# Fitting a minibinder to an enoyl-CoA hydratase

The surface covered by the binder had two parts: an exposed β-strand edge and a neighbouring patch of helices and loops. It belonged to an (R)-specific enoyl-CoA hydratase from Alphaproteobacteria.

Target sequence: MYSFKDLKVGNSFIEKRKISEKIIKSFAYASRDRNPIHLDEKFAKKTIFKGRIAHGILVASFISSLIGNKFPGPGTIYVSQNLIFKKPVRINDIVTVKVSVKKKIKRKGWCELLTTCLVKNKIVLEGIAVVVPPKKNYINISR

Starting minibinder, 63 residues: VRWTLTVEAEGRDDDDRPYRRRIEEVVDLPAGNNMAELLARMDALIPQFPNPRSIRARIRRDD

Structure prediction before any mutation:
Amino acid sequence: MYSFKDLKVGNSFIEKRKISEKIIKSFAYASRDRNPIHLDEKFAKKTIFKGRIAHGILVASFISSLIGNKFPGPGTIYVSQNLIFKKPVRINDIVTVKVSVKKKIKRKGWCELLTTCLVKNKIVLEGIAVVVPPKKNYINISR
Amino acid sequence: VRWTLTVEAEGRDDDDRPYRRRIEEVVDLPAGNNMAELLARMDALIPQFPNPRSIRARIRRDD
Repeated sequence: MYSFKDLKVGNSFIEKRKISEKIIKSFAYASRDRNPIHLDEKFAKKTIFKGRIAHGILVASFISSLIGNKFPGPGTIYVSQNLIFKKPVRINDIVTVKVSVKKKIKRKGWCELLTTCLVKNKIVLEGIAVVVPPKKNYINISR
Repeated sequence: VRWTLTVEAEGRDDDDRPYRRRIEEVVDLPAGNNMAELLARMDALIPQFPNPRSIRARIRRDD
């Protein structure tokens, strides 16, 4: 994990995630979003997308996962997330997830993080997360 | 903990008429790791927009 003091403007973390058939089906089940545009290729081919697309929010969950698990990591508290969905993401696409420190707000101990997802070097999803990075595991010491 | 979820989209409805529409939902969730639940609730809002050309979403902690 990375504390507020550890984070510097320009620091970044990148990971890649595949949009597998399995993850789409799992997300549809968990979210109860079974829209056939995500699940039924015959239906999806008749739409303007000409094939199945991933739930936009499934792709957004990769940002949340990176922030919560790795950068800044466990103990990070979300304040806000905005998202602009720019391009559809398709089954078997490899999503590059990038989170970088855009700004630090010392008075509050907050970080603004630029959050971007790319497929084949084109931005498919972007936005700003505002988070409180962990300072130390002081609250967890009592365990 | 209270959260505000906002989705704004523009596109064309099923009669090929242009629209710009915004939906806002306030949810109150227990303290803790809520981002997965917040994302799932956001996903329920997005399908309410027919044939969207652009979608912008926001999740914000109110307190």

The binder's third strand paired with the target's backbone from Val79 to Phe85, while its first helix lay across target Tyr78, Ile57 and Asp33. All structures were computed, and calculation rather than experiment decided whether an edit strengthened binding, weakened it or left it alone.

## The helix face and the paired strand

The first variant changed leucine 39 to valine in the helix and arginine 56 to isoleucine in the strand, and was predicted to bind far worse. Leu39 had rested against target Ile57 and Ser61, and Arg56 against target Ile84. Shorter, β-branched valine may have suited the helix poorly, but the binder could no longer be placed reliably, so its new contacts were unknown.

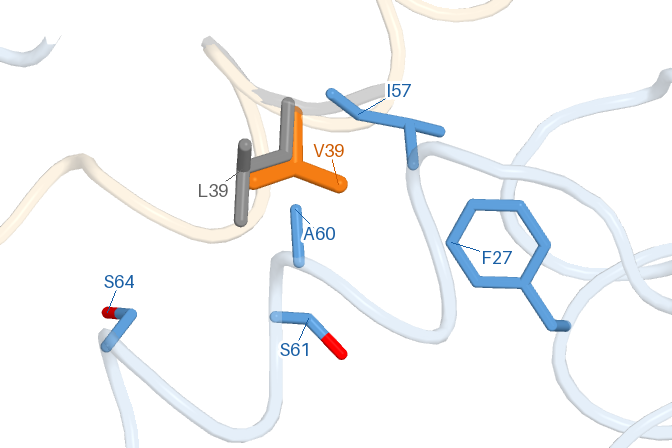
Leucine 39 to valine, with the old side chain gray, the new one orange, and target residues including Ile57 and Ser61 blue. Here and below, any dashes link polar atoms that lie close in one sampled model; a bond that most other predictions lack is treated as absent in the text.

Changing methionine 42 to leucine in the helix and arginine 58 to asparagine in the strand gave a better predicted binder. Leu42 kept methionine's hydrophobic contact with target Ile57. Asn58 only grazed target Gln81 and Asn82, where arginine had leaned on Asn82, and binder Ile46 lost contact with target Phe85. These contacts did not explain the gain. Both edits entered the baseline, the best design so far.

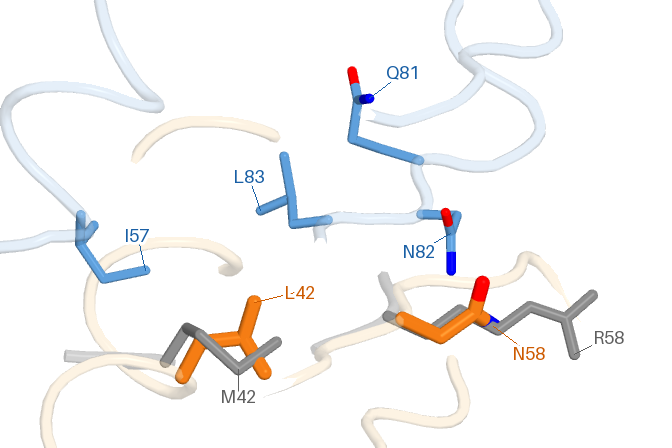
Methionine 42 to leucine and arginine 58 to asparagine, beside target Ile57, Gln81 and Asn82.

With methionine 35 to phenylalanine and leucine 39 to phenylalanine, both in the helix, computed binding went down. Phe35 still met target Tyr78, while Phe39 reached target Ala60 and Ser64 in addition to Ile57 and Ser61. Touching more of the surface apparently did not mean fitting it better.

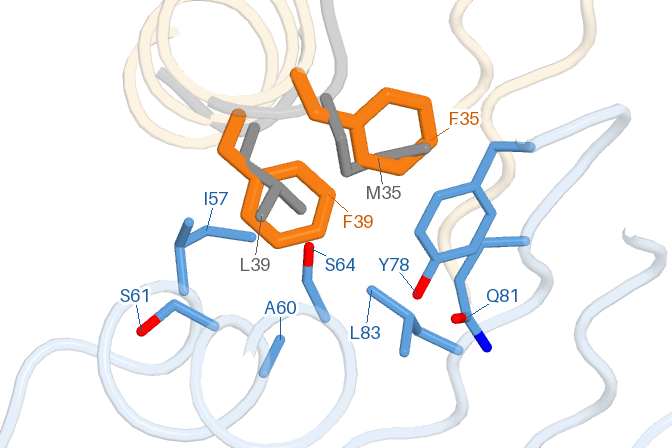
Methionine 35 and leucine 39 to phenylalanine, near target Ile57, Ser61, Ser64 and Tyr78.

The strand edits arginine 56 to proline and isoleucine 59 to glutamine ranked far lower, leaving no trustworthy binding position. Arg56 had touched target Ile84, and Ile59 had shared a backbone hydrogen bond with target Gln81. Proline tends to disrupt strands and glutamine favors them less than isoleucine, so the pairing may have suffered.

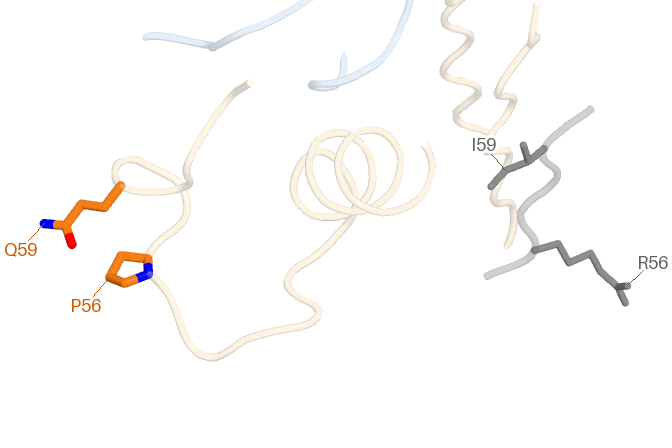
Arginine 56 to proline and isoleucine 59 to glutamine, with the old binder overlaid on the new pose and no target residue near enough to draw.

Predicted affinity decreased with aspartate 43 to serine in the helix and asparagine 58 back to arginine. Serine removed a negative charge near target Asp33 but also lost that contact, keeping only target Ile57. Arg58 returned to target Asn82. Either edit could have been responsible.

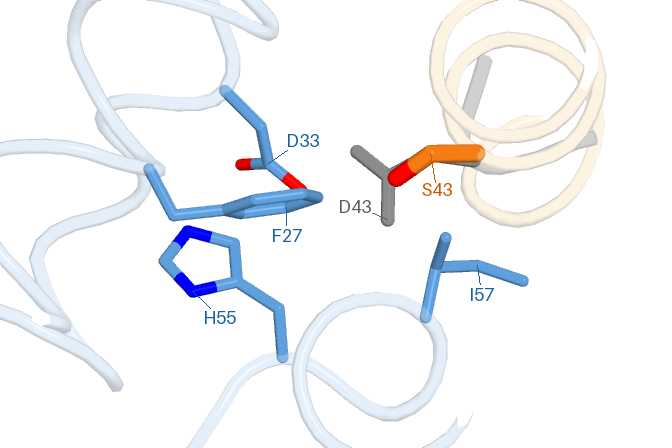
Aspartate 43 to serine, among target Phe27, Asp33, His55 and Ile57.

Methionine 35 to tryptophan with arginine 56 to glutamate increased predicted affinity. The broad indole kept methionine's contact with target Tyr78 and extended to Gln81. Glu56 stayed against target Ile84 and gained a hydrogen bond to Asn82, whose amide can donate to a carboxylate. Either could have helped, and both joined the baseline.

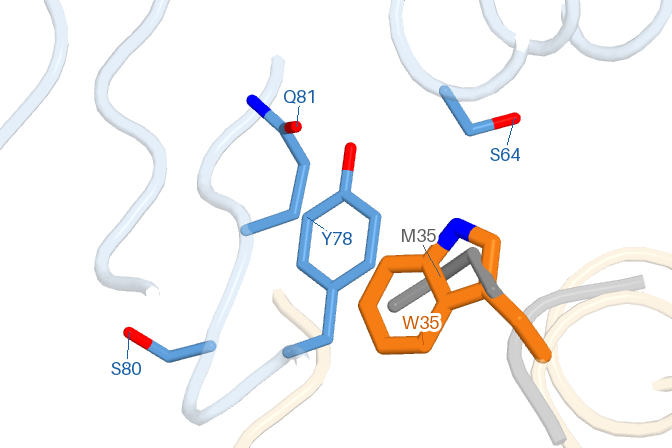
Methionine 35 to tryptophan, near target Tyr78 and Gln81.

## Around target Asp33 and Phe85

A variant with alanine 31 to proline, in a binder loop, and aspartate 43 to histidine ranked about level with the baseline. Position 31 had no lasting target contact before or after. His43 replaced the like-charge pairing at target Asp33 with a hydrogen bond, kept target Ile57 and added target His55. The chemistry looked attractive, but the pair brought no gain and was set aside.

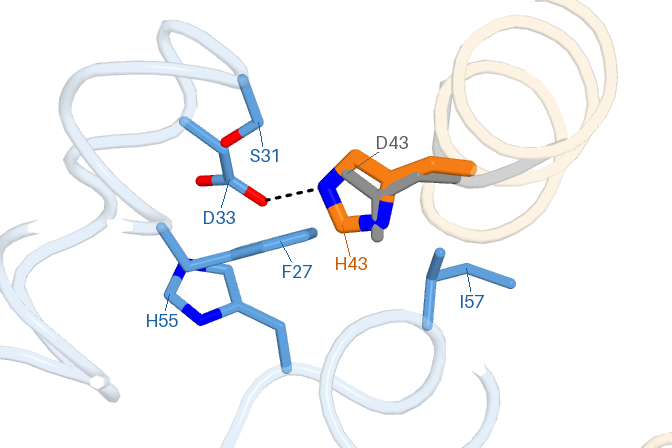
Aspartate 43 to histidine, beside target Asp33, His55 and Ile57.

Tryptophan 35 to tyrosine, isoleucine 55 to tryptophan and isoleucine 59 to histidine made a far poorer predicted binder. Trp35 had covered target Tyr78 and Gln81, while the strand isoleucines had paired with target Phe85 and Gln81. No dependable complex emerged, so the damage could not be traced to one site.

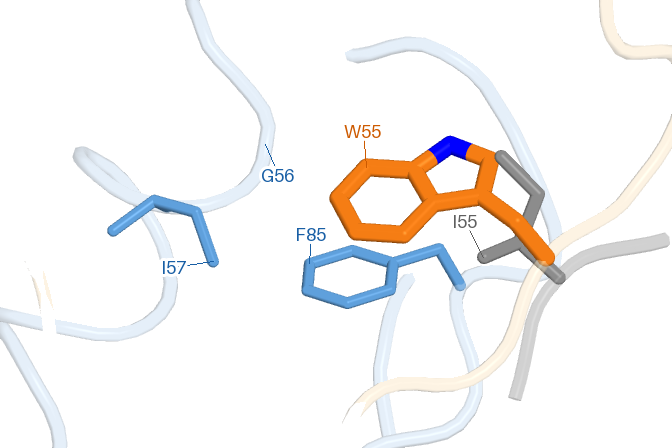
Isoleucine 55 to tryptophan, near target Gly56, Ile57 and Phe85.

Computed binding went down sharply with aspartate 43 to phenylalanine and isoleucine 46 to tyrosine, and the binder's placement became uncertain. The original residues, a helical turn apart, had shared target Ile57, with Ile46 also meeting target Phe85 in this baseline. Two aromatic rings may have crowded that space.

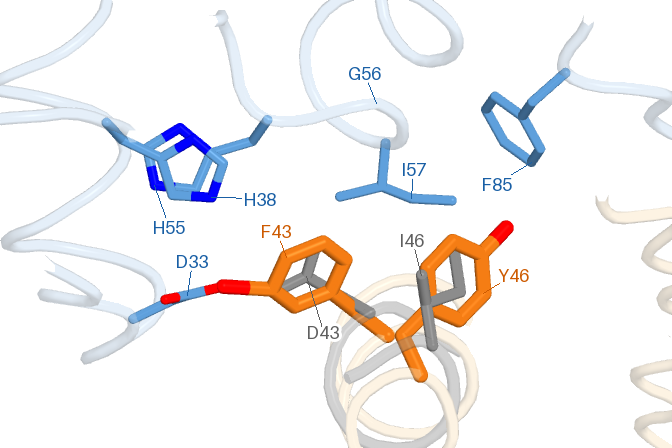
Aspartate 43 to phenylalanine and isoleucine 46 to tyrosine, near target Asp33, Ile57 and Phe85.

## Target Ile57 and the strand edge

Leucine 39 to valine, combined with arginine 61 to lysine in the strand, was predicted to bind much worse. Val39 lost target Ser61 and scarcely reached Ile57. Lys61 preserved the charge and the backbone hydrogen bond to target Val79, but lost arginine's packing there. Both seemingly conservative edits thinned the interface, which probably explained the drop.

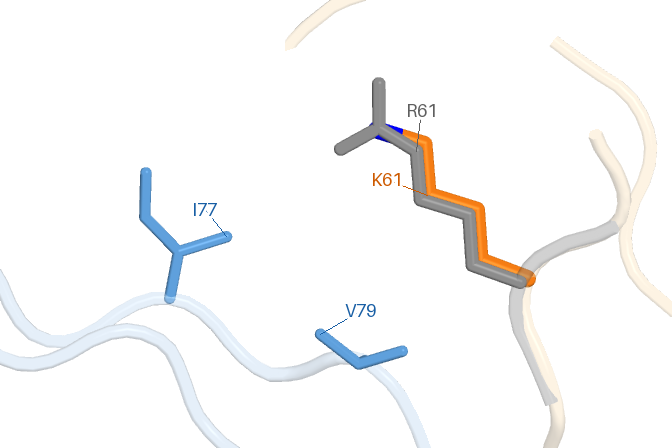
Arginine 61 to lysine, beside target Ile77 and Val79.

Aspartate 43 to leucine with isoleucine 46 to proline ranked far below the baseline. The old contacts with target Asp33, Ile57 and Phe85 gave way to an unreliable arrangement. Proline lacks the backbone hydrogen that a helix uses for bonding and may have distorted this one, although leucine could also have contributed.

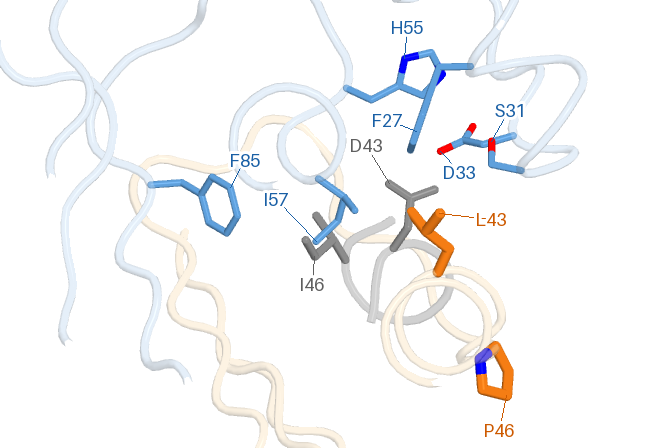
Aspartate 43 to leucine and isoleucine 46 to proline, near target Asp33, Ile57 and Phe85.

In the strand, alanine 57 to threonine and asparagine 58 to serine greatly decreased predicted affinity. Thr57 retained the backbone pairing with target Leu83, added hydrogen bonds to target Asn82 and Leu83, and touched Phe85. Ser58, like asparagine, only brushed target Gln81 and Asn82. The richer contacts offered no explanation for the loss.

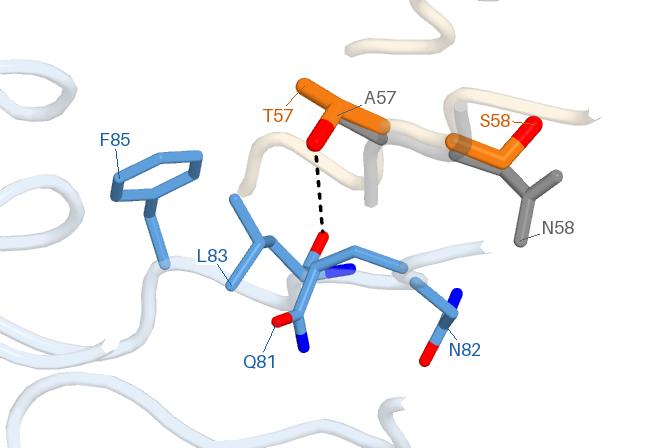
Alanine 57 to threonine and asparagine 58 to serine, opposite target Gln81, Asn82, Leu83 and Phe85.

The variant carrying glutamate 56 to isoleucine and isoleucine 59 to serine was a much poorer predicted binder, with no convincing docked position. Isoleucine's side chain could not reproduce glutamate's hydrogen bond to target Asn82, and serine may have loosened the strand opposite target Gln81.

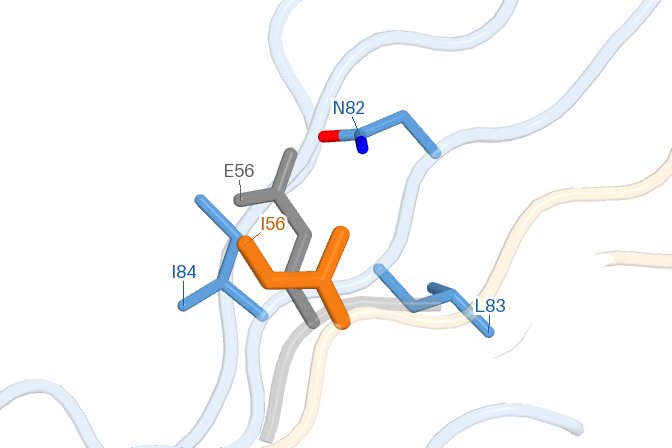
Glutamate 56 to isoleucine, beside target Asn82, Leu83 and Ile84.

## The ends of the helix and strand

Tryptophan 35 to leucine and arginine 61 to alanine sent computed binding steeply down. Leu35 kept target Tyr78 but traded Gln81 for Ser64. Ala61 held the backbone bond to target Val79 without packing against it. Binder Ile59 gained packing with target Gln81, but the smaller side chains probably covered too little of the surface.

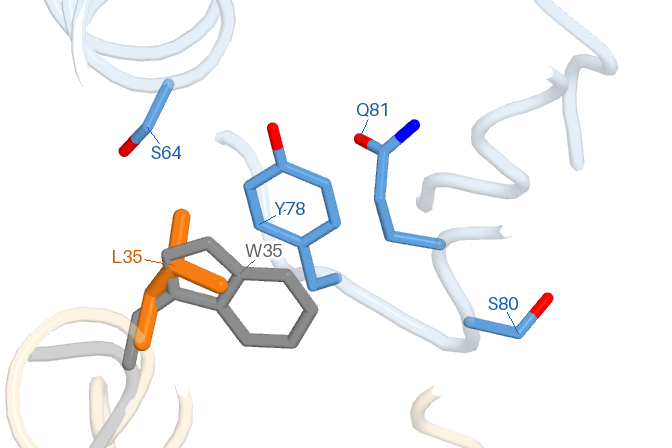
Tryptophan 35 to leucine, near target Ser64, Tyr78 and Gln81.

With isoleucine 55 to tyrosine and isoleucine 59 to serine, the design ranked far lower. Both positions kept their backbone bonds, and Tyr55 still lay against target Phe85. Elsewhere, binder Leu42 left target Ile57, while binder Trp3 and Trp35 gained contacts with target Tyr78 and Ser64, respectively. The strand edits may therefore have shifted how the helix sat.

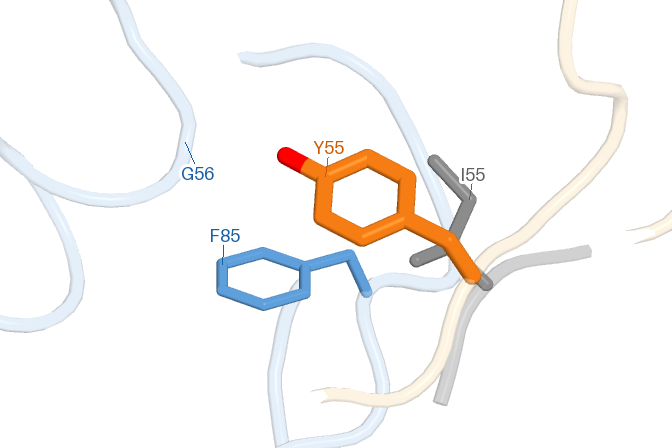
Isoleucine 55 to tyrosine, beside target Gly56 and Phe85.

Asparagine 33 to aspartate in a binder loop, with aspartate 43 to histidine and proline 47 to threonine in the helix, was predicted to bind better and became the baseline. His43 again exchanged a like-charge pairing for a hydrogen bond to target Asp33, and nestled against target Phe27, His55 and Ile57. Thr47 lightly touched target Asp33, where proline had made no steady contact, and binder position 33 remained outside the interface. Removing proline may have let the helix seat histidine better, but no variant isolated that effect.

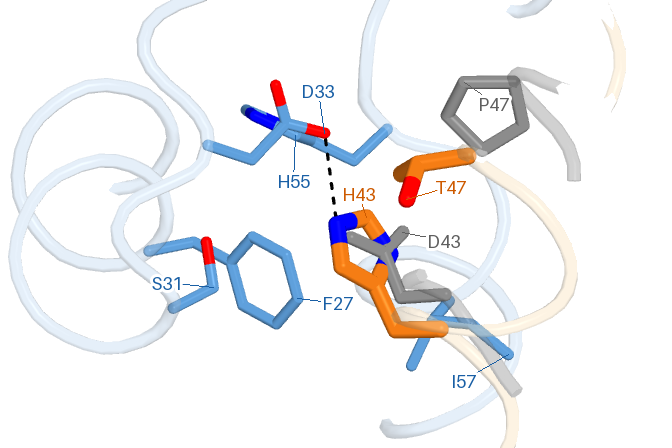
Aspartate 43 to histidine and proline 47 to threonine, among target Phe27, Asp33, His55 and Ile57.

## The whole interface

That variant was the best overall and ranked far higher than the start. It carried Asp33, Trp35, Leu42, His43, Thr47, Glu56 and Asn58.

Final sequence: VRWTLTVEAEGRDDDDRPYRRRIEEVVDLPAGDNWAELLARLHALITQFPNPRSIEANIRRDD

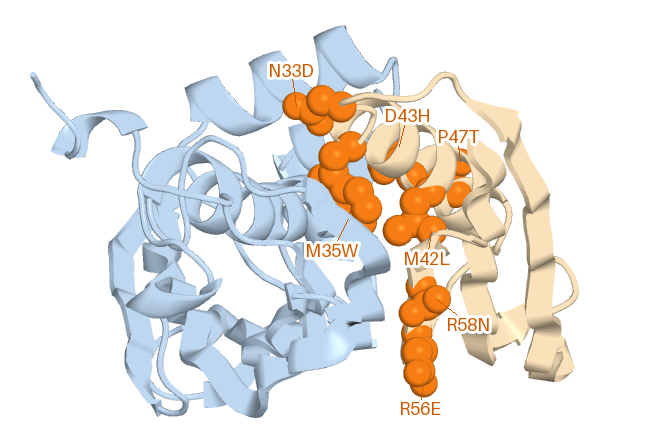
The final complex, with the target pale blue, the binder pale orange and side chains that differ from the start as orange spheres.

The predictions favored a strand pairing binder Ile55, Ala57, Ile59 and Arg61 with target Phe85, Leu83, Gln81 and Val79, respectively. The preferred combination had isoleucines at 55 and 59, a small residue at 57, a hydrogen-bond acceptor at 56 and arginine's long side chain at 61.

On the binder's helix, they favored a broad aromatic at 35 against target Tyr78 and Gln81, and aliphatic residues at 39, 42 and 46 over target Ser61, Ile57 and Phe85. Histidine at 43 suited target Asp33, though a gain appeared only alongside the edits at binder positions 33 and 47.

They disfavored variants with proline at binder position 46 or 56, valine at 39, polar residues at 59, or large aromatics at 39, 46 or 55. Each of these came with other edits, so the warnings applied most firmly to the combinations tried.